A tyrosine, set on a helix among other aromatic side chains, marked the site on this target, a bacterial transcriptional regulator of the AraC family. The binder was a minibinder of 85 residues. Structures and changes in binding were all predicted by computer, and nothing was tested at the bench.

Target: MILERKTIGGFNIIGLSIRTDNAEGKAADHINALWQMFYEEDALSKITSRTDDTIYAVYSDYEGDHTKPYRFTIGCRVDDDSVIPDNMDLRHIPKAQYACAKARGEQPRALIEKWQEIWGSDLKRSYEVDFEIYGPDFFDPEKREVPIYLSLEAGA

Starting binder: MREKKSKEELKEVLREIFERYFTDDETREFFEKVYEKLMKLADQAEDAEELRGILRYYLIRAFREFRKRRGGKGFFSPFQLLLLF

Here is the predicted structure of the unmutated complex.
Amino acid sequence: MILERKTIGGFNIIGLSIRTDNAEGKAADHINALWQMFYEEDALSKITSRTDDTIYAVYSDYEGDHTKPYRFTIGCRVDDDSVIPDNMDLRHIPKAQYACAKARGEQPRALIEKWQEIWGSDLKRSYEVDFEIYGPDFFDPEKREVPIYLSLEAGA
Amino acid sequence: MREKKSKEELKEVLREIFERYFTDDETREFFEKVYEKLMKLADQAEDAEELRGILRYYLIRAFREFRKRRGGKGFFSPFQLLLLF
């Protein structure tokens, strides 16, 4: 699997967070519940310091590779001195060069298939931080594209 | 950038979502009834803000029921699609 490399300056995300793992459908249930909470509690409007309305889905704090527990966060980009709402958490996206995969087409199937391709690949992932971007390309009905950024081992 | 959608634009998003979930006979049968109910409610809604709330409330519950009917096996949920409203 050969992916474009993109350098991202560091930034912060505030959002709703949970700990989960991919065993036996657990991640799907936990992630679905977090998205439901994001909508029902109007989390977007509560992130008053957000720099824009782009939504980030962030995978962090891995205990190993994708087969081990990790933290999942749904939120928005914020500036450095932002106030963190009650029941929300801050996550830092490090400055780094990332591999960028793009899940374009019929969603959510395009996203699912892209992740399956990533997991089946020999890409040298560091599991420091990975994230999905729900921004203008996703909101464009002609594209429905979700970029996936993957942290890499040094020299990968 | 996301912009506030009009009532008519929300109805267009609803149509898009249901077209994407009609991939087999079971899916079409289930979601067609949901769609008919939501379009009736959309006609009754006073404004876009009310309609958005109605759509999210009922779609979240419809997606949960649909996943339950399909055995709940470890596939990615369509909940991200609610961002489109």
């Amino acid at each position: 699997m050969i992916l474009e490399r993109k350098t991202i300056g560091g930034f912060n995300i505030i959002g709703l967070s949970i700990r989960t793992d991919n065993a036996e459908g657990k991640a799907a249930d936990h992630i679905n519940a977090l998205w439901q909470m994001f909508y029902e509690e109007d989390a977007l409007s509560k992130i008053t310091s957000r720099t824009d309305d782009t939504i980030y889905a962030v995978y962090s704090d891995y205990e190993g590779d994708h087969t081990k527990p990790y933290r999942f966060t749904i939120g928005c980009r914020v500036d450095d001195d932002s106030v963190i709402p009650d029941n929300m958490d801050l996550r830092h996206i490090p400055k780094a060069q990332y591999a960028c995969a793009k899940a374009r087409g019929e969603q959510p199937r395009a996203l699912i298939e892209k992740w399956q391709e990533i997991w089946g690949s020999d890409l040298k992932r560091s599991y420091e931080v990975d994230f999905e971007i729900y921004g203008p390309d996703f909101f464009d009905p002609e594209k429905r594209e979700v970029p996936i950024y993957l942290s890499l081992e040094a020299g990968a | 950038m996301r912009e506030k959608k009009s009532k008519e634009e929300l109805k267009e998003v609803l149509r898009e979502i249901f077209e994407r979930y009609f991939t087999d006979d079971e899916t079409r049968e289930f979601f067609e009834k949901v769609y008919e109910k939501l379009m009736k409610l959309a006609d009754q809604a006073e404004d876009a803000e009310e309609l958005r709330g109605i759509l999210r409330y009922y779609l979240i519950r419809a997606f949960r029921e649909f996943r339950k009917r399909r055995g709940g096996k470890g596939f990615f949920s369509p909940f991200q699609l609610l961002l489109l409203f």

That tyrosine, the target's Y39, lay near its W35, with Y134, F138 and F139 adding more aromatic surface. The binder rested its short final helix there, while its first and third helices reached polar residues on either side. Every swap below is in the binder.

## Design 1: R20G, P78F, Q80P

Swapping in R20G, P78F and Q80P gave a predicted gain. In the binder's first helix, R20 had sat close to the target's R144, so glycine may have relieved repulsion between positive charges. In the final helix, F78 offered a larger nonpolar face to target P108, and P80 kept the glutamine's contacts with target W35 and Y134 without bringing a polar amide. The swaps could not be credited separately, and all were carried forward.

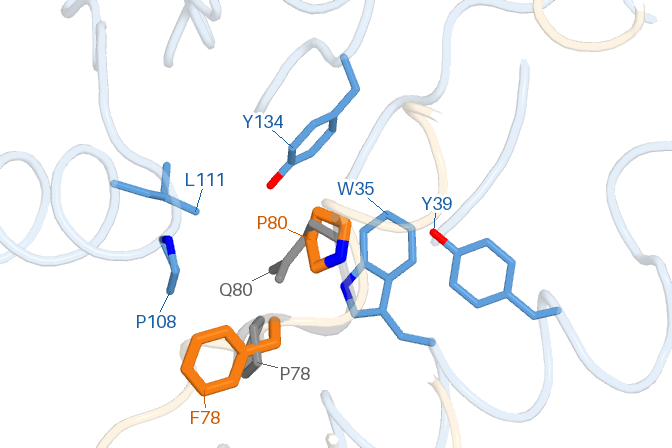
Q80P and P78F near target W35, P108 and Y134, with old side chains gray, new ones orange and target residues blue. Throughout, dashed lines are the polar contacts of just the one model drawn; only those that persist from model to model count as bonds in the text.

## Design 2: D24E, L83N

With D24E and L83N, the modelled interaction got stronger. The longer loop residue E24 formed a salt bridge with target R109, which aspartate had only grazed, though it also neared the like-charged E106. N83 gave up some of leucine's aromatic contacts but hydrogen-bonded to target Y39 and the backbone of D53, suggesting that this pocket could satisfy an amide. The binder shifted, and its Y21 gained hydrogen bonds to the backbone of target F138 and F139. Both swaps stayed.

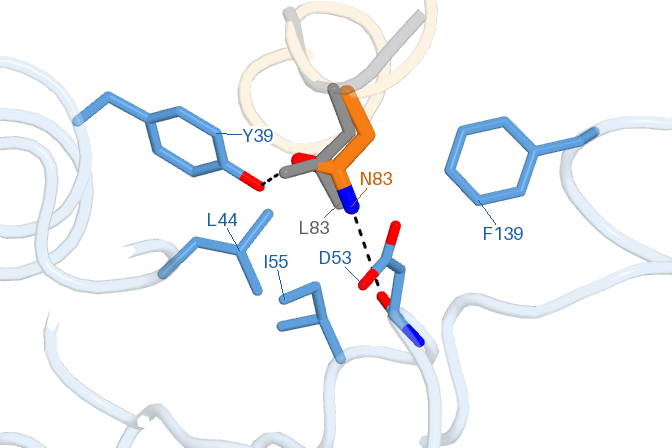
L83N near target Y39, D53 and F139, with the old binder laid onto the new pose.

## Design 3: R64L, K73V

R64L and K73V left predicted binding about the same. In the third helix, L64 rested against target Q36, which arginine had only brushed. The loop residue at 73 went from a faint contact with target I112 to none that held. Neither original side chain seemed to be contributing much, and the pair was not kept.

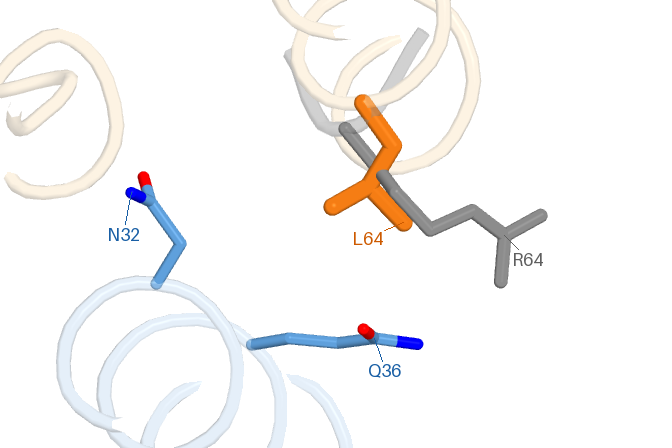
R64L beside target N32 and Q36.

## Design 4: Y21M, F78Q, L81F

Y21M, F78Q and L81F brought a large predicted loss. The binder could no longer be placed reliably, so only the old contacts offered clues. Methionine could not reproduce Y21's hydrogen bonds to the target backbone, glutamine put a polar group against target P108, and phenylalanine may have crowded target F138 and F139 where L81 had fitted. Design 2 remained the best design so far.

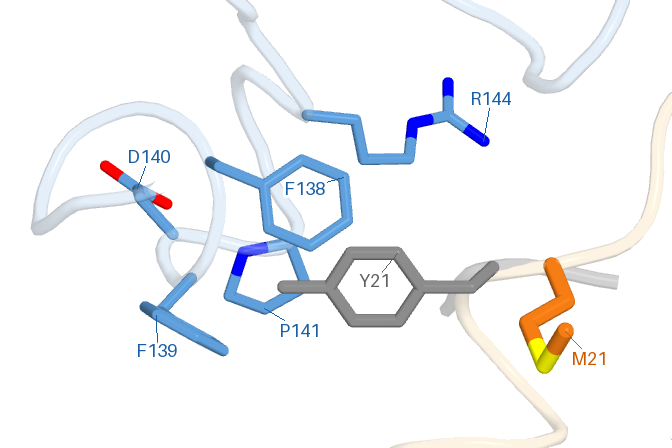
Y21M near target F138, F139 and R144, with the variant laid onto the earlier pose.

## Design 5: T27D, R67Q, F75Y

The modelled interaction got much weaker with T27D, R67Q and F75Y. Neutral Q67 lost arginine's salt bridge to target D29 and its hydrogen bond to the backbone of A28. In the loop before the final helix, Y75 stayed against target Y59, W115 and W119 but left I31, perhaps because its hydroxyl suited that nonpolar spot poorly. D27, in the second helix, found no lasting partner. The swaps were dropped.

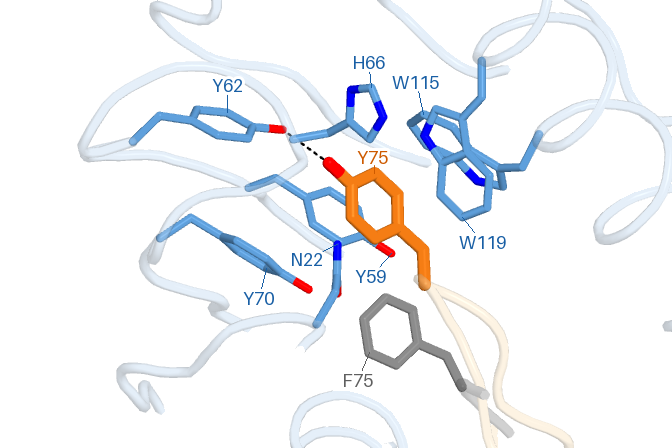
F75Y near target Y59, W115 and W119, with the old binder laid onto the new pose.

## Design 6: R64T, F79W

A predicted gain followed R64T and F79W. The short T64 hydrogen-bonded to target Q36. W79 kept phenylalanine's contacts with target W35, Q36 and Y39 and added a hydrogen bond to N32, which its indole NH made possible. Either new bond could have helped, since each matched a target amide. This became the best design so far.

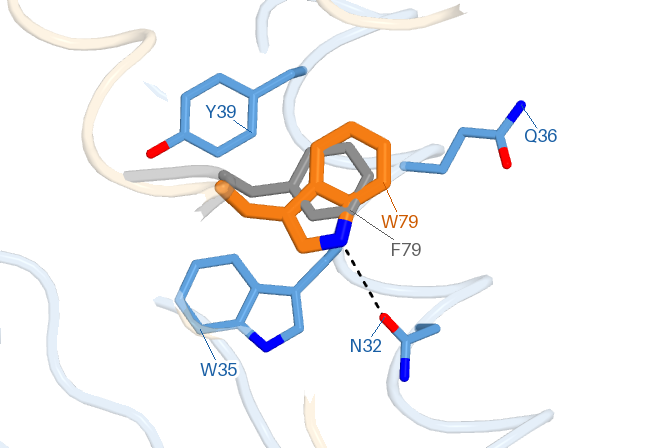
F79W among target N32, W35, Q36 and Y39.

## Design 7: R67A, F76H, S77T

R67A, F76H and S77T made no clear difference to predicted binding. A67 lost the salt bridge to target D29, and T77 traded a hydrogen bond with target Q107 for contact with P108. H76 settled against target I31 and W35, possibly compensating. The R67 salt bridge thus looked dispensable in this setting, but the swaps were not adopted.

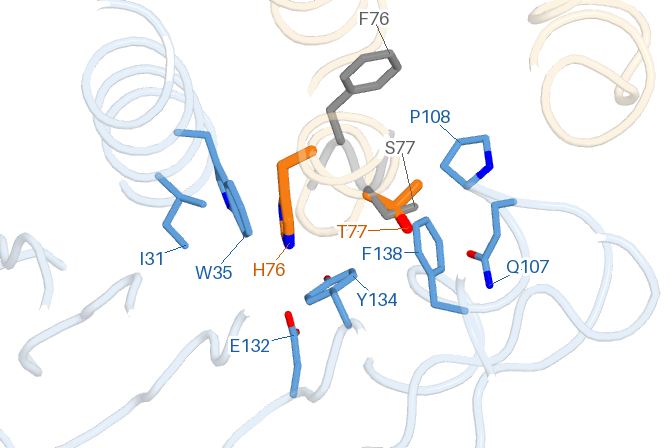
S77T and F76H near target I31, W35, Q107 and P108.

## Design 8: F75Y, L84V

Pairing F75Y with L84V made the modelled interaction weaker. Y75 kept target I31 and reached A28 and L111, but left W115. The smaller V84, in the final helix, still touched target F139. Losing the aromatic partner at 75 was a plausible cause, although valine could also have covered F139 less well. Neither swap was kept.

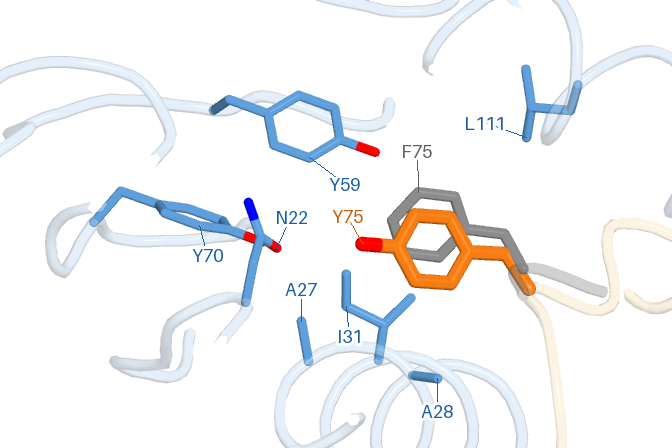
F75Y near target A28, I31 and L111.

## Design 9: Y21F, F75H

Y21F with F75H produced a large predicted loss. Lacking the hydroxyl, F21 could not hydrogen-bond to the backbone of target F138 and F139, and it only skimmed P108 as the binder shifted. The more polar H75 left target I31 and W115 for I112. Two separate footholds appeared to have gone at once, and the design was set aside.

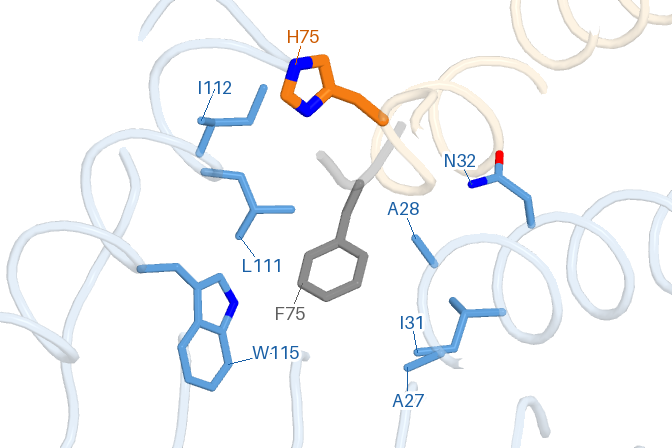
F75H near target I31, I112 and W115.

## Design 10: Y21F, S77V

Predicted binding held level with Y21F and S77V. F21 again lacked the hydrogen bonds, but its ring stayed against target F138, F139, P141 and R144. V77 exchanged serine's bond to target Q107 for broad contact with Q107, P108, L111, Y134 and F138. That nonpolar fit may have offset the missing hydroxyl at 21. The best design so far was unchanged.

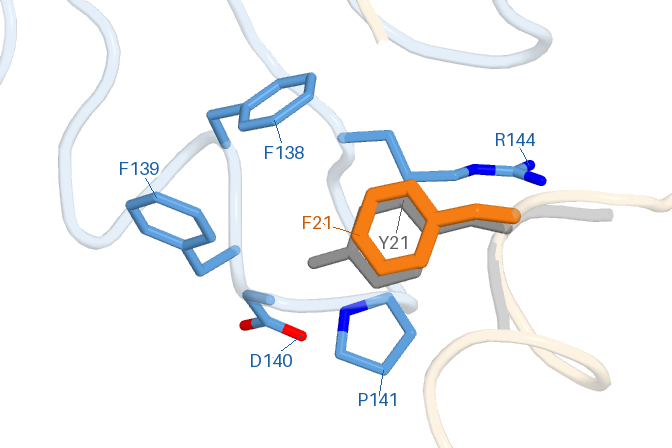
Y21F beside target F138, F139, P141 and R144.

## Design 11: Y21F, F76H

Combining Y21F with F76H left the modelled interaction far weaker. The binder shifted, F21 moved to target P108, and H76 only grazed target N32 and I112. Since design 7 had tolerated H76 with Y21 present, the tyrosine's hydrogen bonds probably helped fix the pose. Both swaps were discarded.

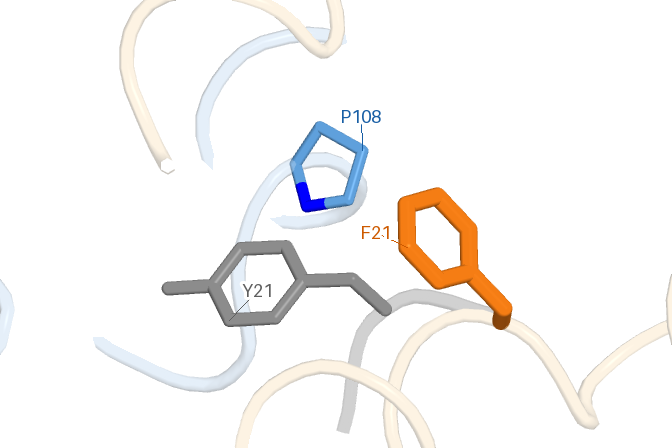
Y21F near target P108, with the old binder laid onto the new pose.

## Design 12: Y21F, E32R, S77V

Y21F, E32R and S77V gave neither a predicted gain nor a loss. F21 and V77 repeated their contacts from design 10. The only addition, a charge reversal at 32 in the second helix, had no lasting target contact before or after and no evident effect. Nothing was carried forward.

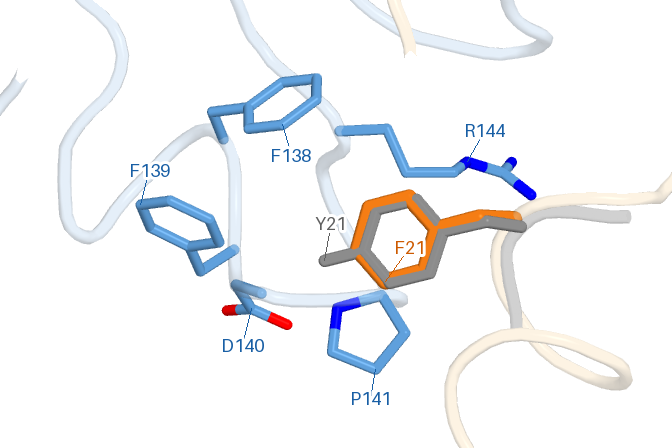
Y21F next to target F138, F139, P141 and R144.

## Design 13: T23A, F75L, L82I

After T23A, F75L and L82I, the predicted loss was large. No dependable binding arrangement emerged. Alanine could not make the loop residue T23's hydrogen bonds to target E106 and R144, leucine removed the ring that had met target I31 and W115, and isoleucine changed the shape presented to target Y39. Any of these might have mattered, and all were dropped.

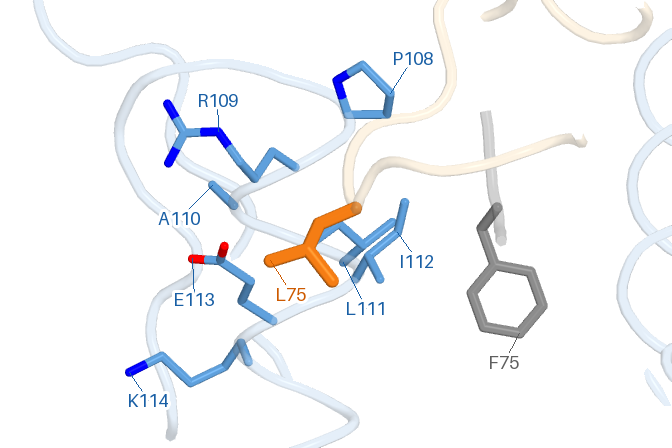
F75L near target L111 and I112, with the variant laid onto the earlier pose.

## Design 14: Y21L, F75Y, W79F

Y21L, F75Y and W79F weakened the modelled interaction sharply. L21 held no target contact, Y75 only brushed target I112, and F79 kept its neighbors but lost the hydrogen bond to target N32. Phenylalanine at 79 had served in earlier designs, so the other two swaps were likelier causes. The design went no further.

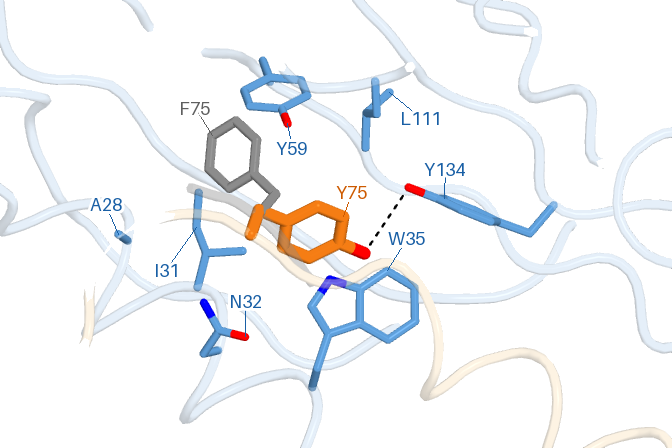
F75Y near target I31, W35 and L111.

## Design 15: G20E, T23R, I60T

A large predicted loss came with G20E, T23R and I60T. The complex was too uncertain to interpret directly. G20 had bonded to target R144 through its backbone, where a side chain might intrude, and R23 would bring a positive charge toward that same arginine. T60 offered less nonpolar surface to target Y39 than isoleucine had. None was retained.

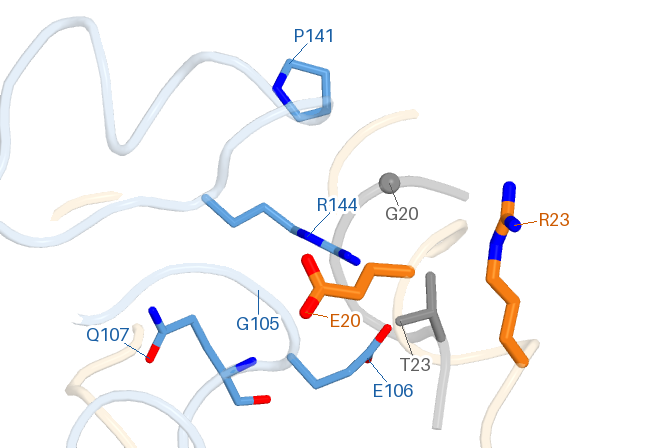
G20E and T23R near target E106 and R144, with the variant laid onto the earlier pose.

## Design 16: R56N, W79V

With R56N and W79V, the modelled interaction became much weaker. Again the binder had no trustworthy placement. In the third helix, R56 had formed a salt bridge with target D42 and a hydrogen bond to the backbone of Y39, and asparagine lacked its charge and reach. Valine was probably too small to replace W79 against target W35, Q36 and Y39. The swaps were not kept.

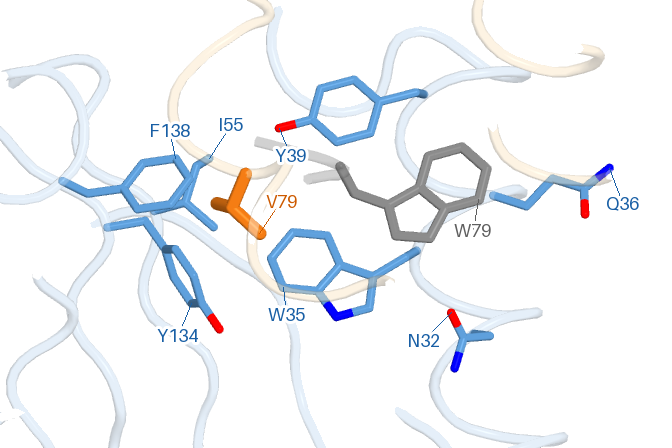
W79V near target N32, W35, Q36 and Y39, with the variant laid onto the earlier pose.

## What the target favored

Design 6 was the best overall, with a confidently modelled interface and a large predicted gain over the start. It carried R20G, D24E, R64T, P78F, W79 from F79W, Q80P and L83N.

Final binder: MREKKSKEELKEVLREIFEGYFTEDETREFFEKVYEKLMKLADQAEDAEELRGILRYYLIRAFTEFRKRRGGKGFFSFWPLLNLF

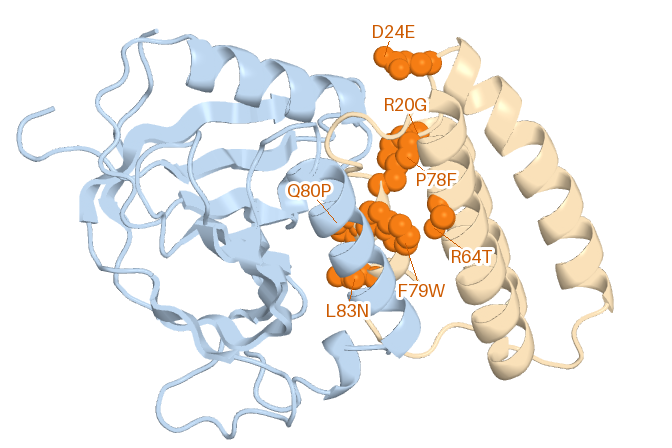
The whole final complex, with the target pale blue, the binder pale orange and side chains that differ from the start as orange spheres.

The predictions favored a mostly nonpolar final helix with well-placed hydrogen bonds. Binder F78 covered target P108, W79 and P80 met W35, and L81 and L84 met F139, while N83 bonded to Y39 and D53. Around this core, they favored binder Y21 against the target's F138–R144 stretch, G20 and T23 beside R144, E24 reaching R109, R56 paired with D42, I60 on Y39 and T64 bonding to Q36.

Binder positions 32, 67, 73 and 77 tolerated change in some combinations. The predictions argued against replacing F75, shrinking 79 to valine, or removing the Y21 hydroxyl, whose loss was tolerated only alongside V77. Because swaps came in groups, these preferences were inferences, best supported at 21 and 75, where every design that replaced F75 showed a predicted loss.